The binder, a nanobody, covered a surface of helices and loops on a bacterial AbiEi antitoxin C-terminal domain-containing protein, where nonpolar side chains lay among serines and exposed backbone. All structures and outcomes here came from prediction rather than measurement, and real binding may differ.

Target sequence: MSTAQNVREHVERNPVRRFISPASIPGSRRAVDCEMSRLAAAGEVVRVRKGLYWKGPKTRAGMPLPRPSEVALEIAGLGSGPSGLSAAQSLGLSTQVPAIEQVAVAGRVPAPIVGVRFVSRSIERRIAGLHPVEVALLEVLRAGPGVVEAPWSDVAGAARRLAESGAIRPELLAQQLARDYHVAARGRFDELGLDQAVRA

Starting nanobody, the first baseline: QVQLQESGGGLVQPGGSLRLSCAASGTSGVLKFVGWYRQAPGKERELVASILSSGFTGYAESVEGRFTISRDNVKNTLYLQMNSLKPEDTAMYYCRDFLSGSWGQGTQVTVSS

Modelled complex:
Amino acid sequence: MSTAQNVREHVERNPVRRFISPASIPGSRRAVDCEMSRLAAAGEVVRVRKGLYWKGPKTRAGMPLPRPSEVALEIAGLGSGPSGLSAAQSLGLSTQVPAIEQVAVAGRVPAPIVGVRFVSRSIERRIAGLHPVEVALLEVLRAGPGVVEAPWSDVAGAARRLAESGAIRPELLAQQLARDYHVAARGRFDELGLDQAVRA
Amino acid sequence: QVQLQESGGGLVQPGGSLRLSCAASGTSGVLKFVGWYRQAPGKERELVASILSSGFTGYAESVEGRFTISRDNVKNTLYLQMNSLKPEDTAMYYCRDFLSGSWGQGTQVTVSS
């Protein structure tokens, strides 16, 4: 099977709304890059930046670009998630739409993305394998009541439901906060009362 | 308030694909913070994929790279595209709205030769 056919099959198998890295496709780099460029010209993918393509939905207006937050998560990796008002929005605790998405990354911030403001957090979030929902909760606890539209007690209810369903892992979050020296976030976490929810 | 209805399950051979759908209805049926769970016989229900209102997604390690969660806000529908299915993916699959705590009734996925 030719390199061009390998590239076409890889793209065809790739789900819509997912990124494609040409580096992951077998073949000479020149041949892979050439075919990826051809597919982009044909509207089968969109080139987001060097080495990164996007397979979006096809529309009459073409293939829309991914949201800045989607690009941010792809390049920031494990332990990343929304921060500040973006975190509150992500959890349904605010309806306000920030002009710039905030993204917390585990470790060094990546290359800039227009419309995204990165903040650096402990690498321990990546080591622990935190899910974006867990990052979002930690970031709401750091930011405090000012980023939520509902009473702060609604945050506790939401967190308990997440813990009961296994979407967040309270023991892991407590460990992150113990390492984080953010006294207010730790206090707010303790106020959530998640000890009892762990076994539900 | 929120009512969830899964569909798209079925019998498929190893390596095959399925697309699950979860339609939401009710007075507050806008899907914002939602996920897919699965429960195999004799096992605890586990979260396999989630999507935040901002569009951030998370996946269990066991399905990473094979499953894709997505949402259509116009149709108020959550999807789970499942590729490269394995026998260990056999389970009842449920969608959940995390804010209301509501569950769907589930749809069975069976992967066998």

Numbering runs sequentially along each chain, without an antibody scheme. Each change was made in the binder and judged against the baseline, the best design so far.

## Design 1: F33R

Engineered into CDR1, F33R was predicted to loosen binding sharply. The phenylalanine had rested against target L91, V133 and L162, whereas the arginine variant could not be placed reliably. Burying a charge among these hydrocarbon side chains was probably too costly.

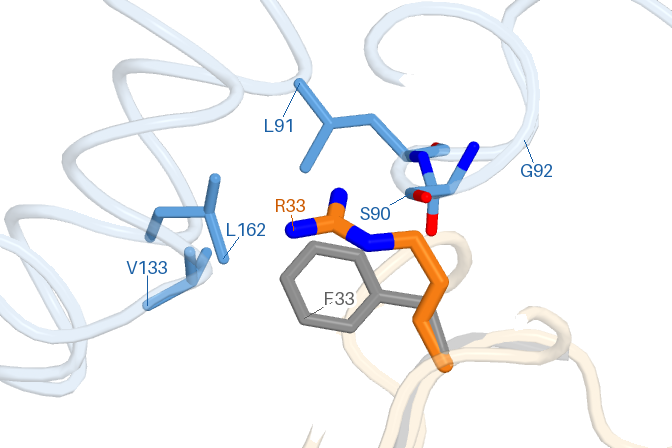
F33R laid onto the baseline pose near target L91, V133 and L162, with the old side chain gray, the new one orange and target residues blue. In every panel, a dashed line is a polar contact in that particular model; the description keeps to bonds found in a majority of the models.

## Design 2: F56M

Introducing F56M in CDR2 gave tighter predicted binding. Methionine kept the ring's contacts with target S69, L73, G81 and P82 but gave up V103 and P132. Elsewhere, the backbone of binder S54 gained a hydrogen bond to target R67, and binder E64 formed a salt bridge with target R18. A flexible side chain may have let the binder settle differently, although its own contacts did not explain the gain. M56 entered the baseline.

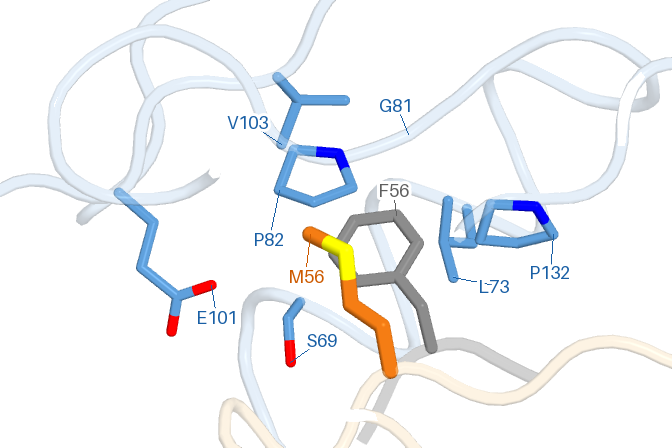
F56M beside target S69, L73, G81, P82, V103 and P132.

## Design 3: G58V

G58V, also in CDR2, seemed to hurt modelled binding badly. Glycine had only grazed target P132, and with valine no dependable binding arrangement emerged. Branching so near the backbone may have crowded the interface or strained the loop.

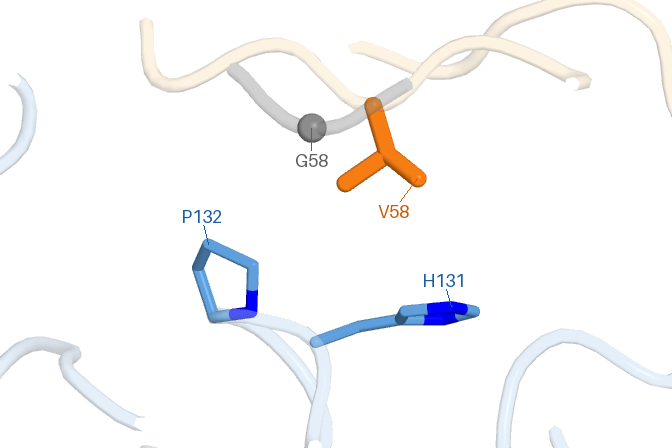
G58V near target H131 and P132.

## Design 4: L52Y

Following L52Y, predicted affinity decreased steeply. This CDR2 leucine had nestled among target P82, S90, P132 and V133, and the tyrosine variant yielded no convincing complex. A rigid ring with a polar tip plausibly fitted the site poorly.

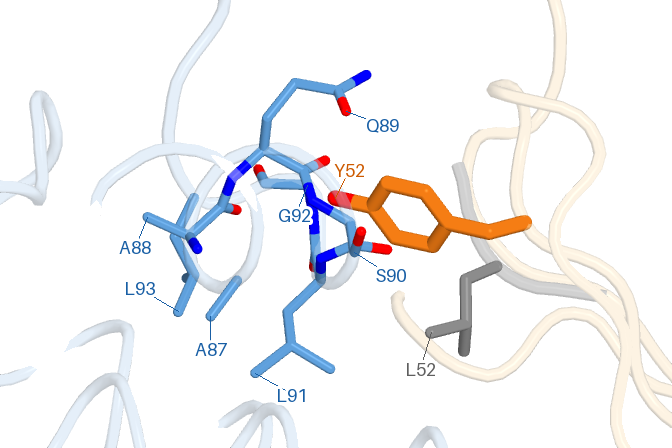
L52Y overlaid on the baseline pose beside target residues A87 through L93.

## Design 5: G55E

For the G55E variant, computed affinity declined greatly. Glutamate lay against target R67, which the CDR2 glycine had merely brushed, but formed no salt bridge. Binder S53 also lost a hydrogen bond to the backbone of target S90. The loop may have needed glycine's conformational freedom more than a nearby pair of opposite charges.

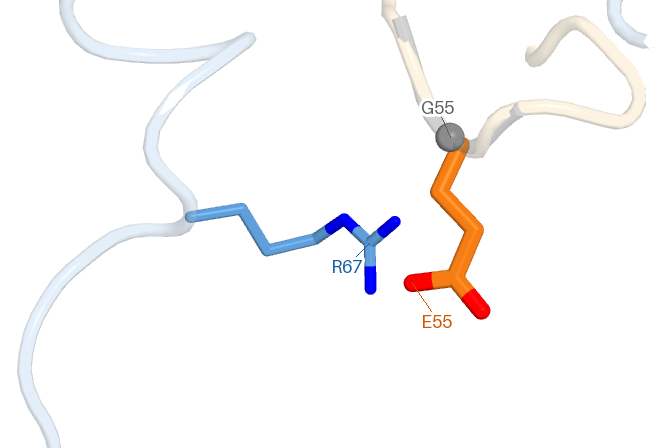
G55E next to target R67.

## Design 6: F33D

With F33D in place, the target was predicted to be engaged far worse than by the baseline. The ring that had met target L91, V133 and L162 was gone, and the binder's placement became uncertain. Together with arginine, aspartate suggested that this nonpolar patch rejected charge of either sign.

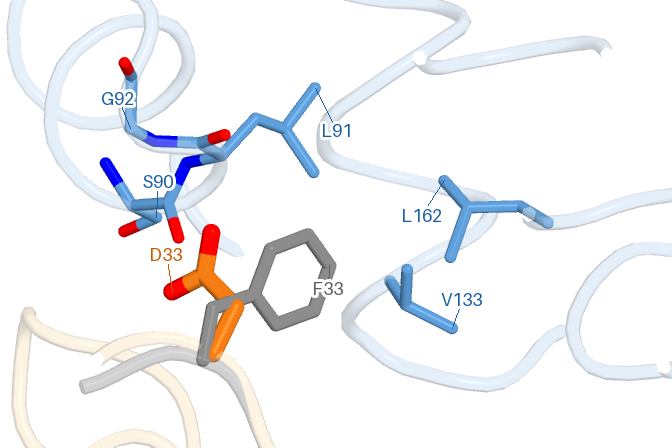
F33D superimposed on the baseline pose near target L91, V133 and L162.

## Design 7: M56W

The M56W change tightened modelled binding. Tryptophan retained target L73, G81 and P82, let go of S69, and reached A72, S80, V103 and P132. Its broad indole ring could spread over both side chains and loop backbone, which apparently outweighed the loss of the hydrogen bond from binder S54 to target R67. W56 was carried forward.

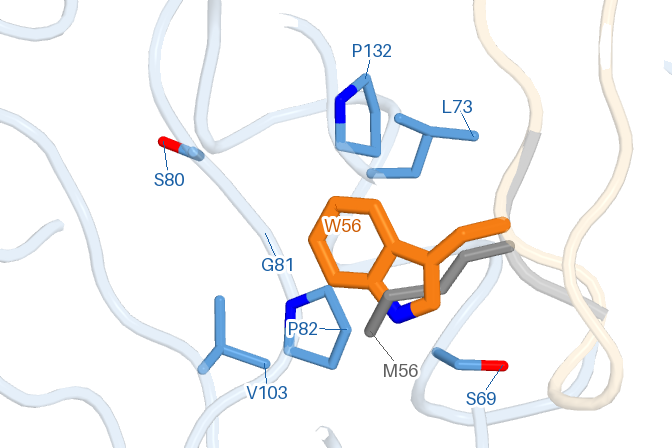
M56W among target L73, S80, G81, P82, V103 and P132.

## Design 8: S53N

Introducing S53N in CDR2 led to looser predicted binding. Asparagine preserved the serine's packing and backbone-to-backbone hydrogen bond with target S90, and added a bond to the backbone of target Q89. Farther away, binder T68 lost its hydrogen bond to target R18. The new bond may not have repaid the cost of stripping water from an amide.

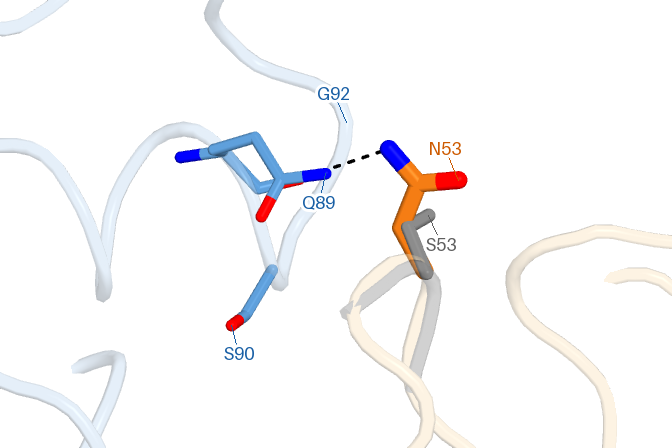
S53N beside target Q89, S90 and G92.

## Design 9: F33V

F33V appeared roughly neutral for modelled binding. The smaller valine only skimmed target S90, L91, V133 and L162, and the binder shifted. Binder L52 and S53 lost contacts with target S90, while binder K32, W56 and L99 picked up target G92, A76 and A158, respectively. These exchanges seemingly cancelled out, suggesting that nonpolar character mattered more here than a ring. The baseline kept F33.

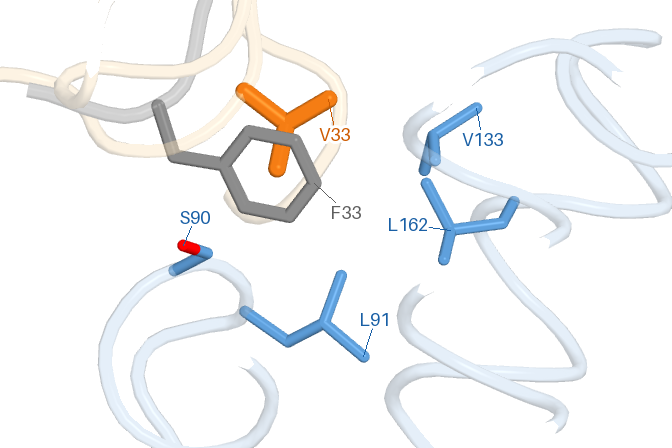
F33V facing target S90, L91, V133 and L162.

## Design 10: V34L

Expected affinity fell markedly after V34L in CDR1. Neither residue touched the target consistently. Binder W56 gained target A76, but binder S53 stopped packing against target S90, and binder T68 and R96 lost hydrogen bonds to target R18 and the R161 backbone, respectively. The larger side chain may have disturbed the nanobody's own core and so its binding face.

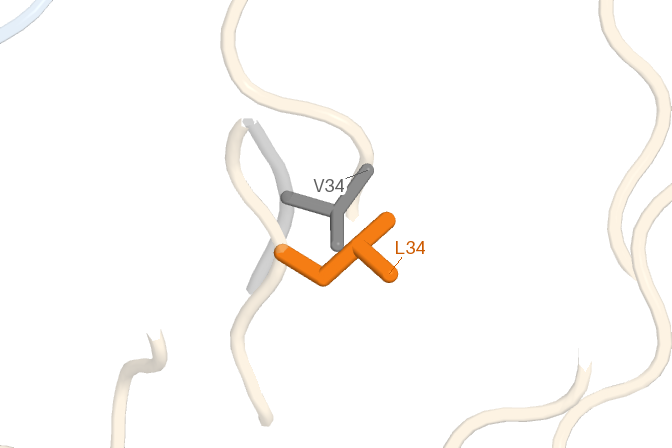
V34L, with no target residue close enough to be drawn.

## Design 11: T57I

For the T57I variant, predicted affinity held about steady. Both side chains at this CDR2 position made only glancing contact with target L73 and P132, so the added hydrocarbon presumably had little to bury itself against. T57 stayed in the baseline.

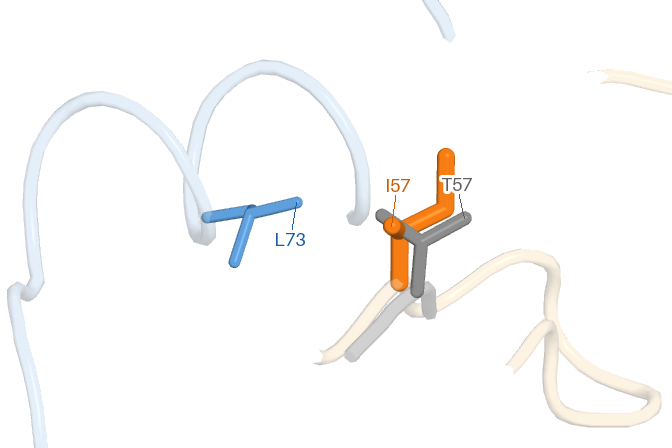
T57I near target L73.

## Design 12: F33V and G58H

With F33V and G58H in place, the target was predicted to be engaged better than by the baseline. Where glycine had grazed target P132, histidine packed against target H131 and hydrogen-bonded to it. V33 held target V133 and L162, while the neighbouring binder K32 took over target L91 and added G92. Binder W56 reached target A76. In the framework, Y37 lost some contacts with target S165, and L47 left target A167.

Because F33V alone had been neutral, the gain pointed to H58, though it may have depended on the pairing. Unlike valine at position 58, histidine branches farther from the backbone and offers a polar partner. Both changes joined the baseline.

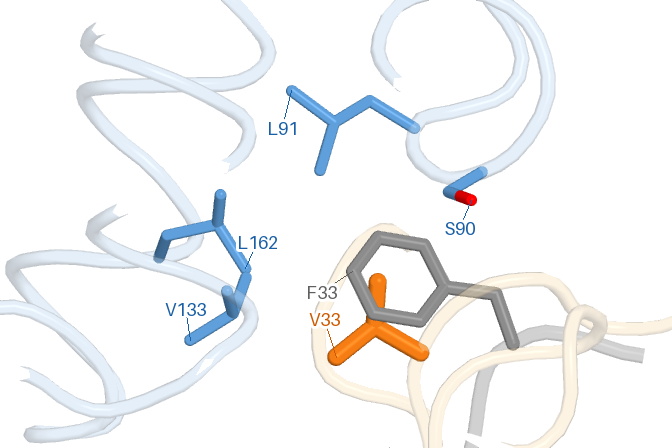
F33V, one of the paired changes, beside target S90, L91, V133 and L162.

## Design 13: W56N

W56N loosened computed binding drastically. Of the broad target patch under the tryptophan, asparagine touched only L73. The binder moved, and its K32, V33 and S54 lost their holds on target L91, V133 and S90, respectively. A short amide probably could not cover this largely nonpolar surface.

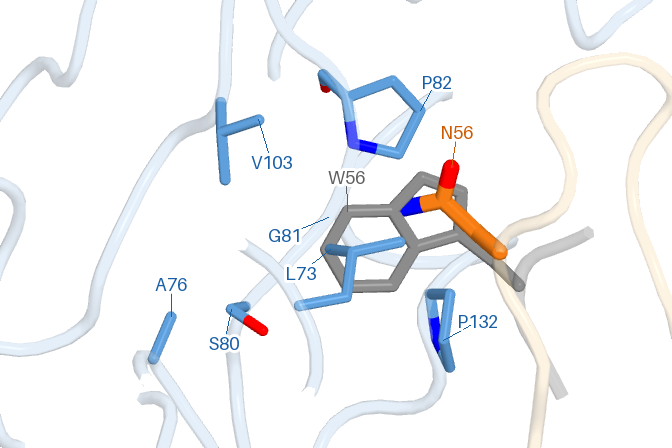
W56N against target L73, A76, S80, G81, P82, V103 and P132.

## Design 14: L52F

Introducing L52F gave weaker modelled binding. Phenylalanine kept target P82 and V133 and added S90 and A136, and binder S54, W56 and Y59 found new partners in target S69, E101 and R18. However, the same K32, V33 and S54 contacts disappeared as with W56N. As with tyrosine, a ring here may have pushed neighbouring binder residues out of position.

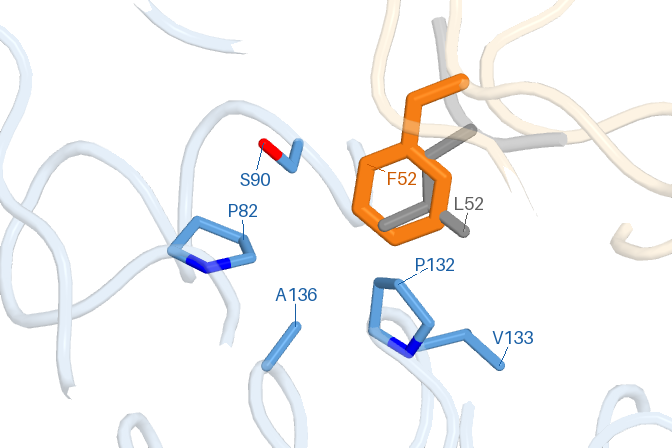
L52F among target P82, S90, P132, V133 and A136.

## Design 15: W56L

W56L looked very damaging to predicted binding. Leucine retained target L73, P82 and P132 but lost A76, S80, G81 and V103, and binder V33 came away from target V133. New backbone hydrogen bonds from binder S54 and F67 to target R67 and R18 did not compensate. Hydrophobicity alone seemed insufficient, as leucine missed the target G81 contact that phenylalanine, methionine and tryptophan had all made.

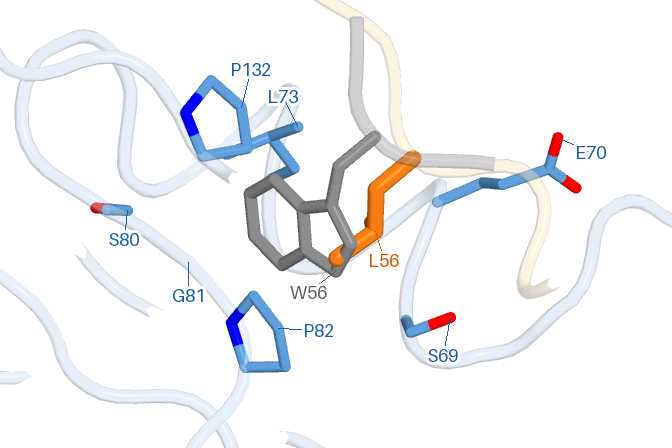
W56L near target L73, S80, G81, P82 and P132.

## The assembled interface

Design 12, carrying F33V, F56W and G58H, was the best overall. It was predicted to bind far better than the starting nanobody, with a confidently modelled interface.

Final sequence: QVQLQESGGGLVQPGGSLRLSCAASGTSGVLKVVGWYRQAPGKERELVASILSSGWTHYAESVEGRFTISRDNVKNTLYLQMNSLKPEDTAMYYCRDFLSGSWGQGTQVTVSS

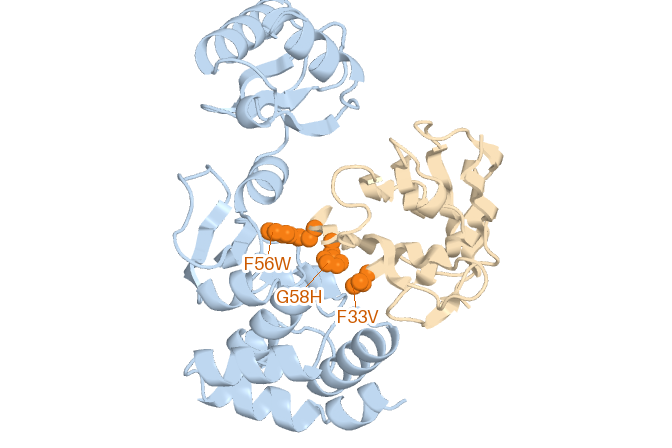
The final complex, with the target pale blue, the binder pale orange and side chains that differ from the start as orange spheres.

The predictions favored an interface built around CDR2. Binder position 56 did best with tryptophan spanning the target patch from L73 to P82, V103 and P132. Position 52 suited leucine against target P82 and V133, and position 58 suited histidine, paired with V33, against target H131. Position 33 called for a nonpolar side chain, valine or phenylalanine, facing target V133 and L162.

Around these, binder K32 covered target L91 and G92, binder S54 bonded to target S90, and binder Y37 and CDR3 held the target stretch from A158 to A167. These supporting positions were never varied.

The predictions disfavored charge at binder position 33, aromatic rings at 52, asparagine or leucine at 56, and valine at 58. They also favored leaving V34, S53 and G55 small, since the larger replacements tried each cost contacts elsewhere in the interface.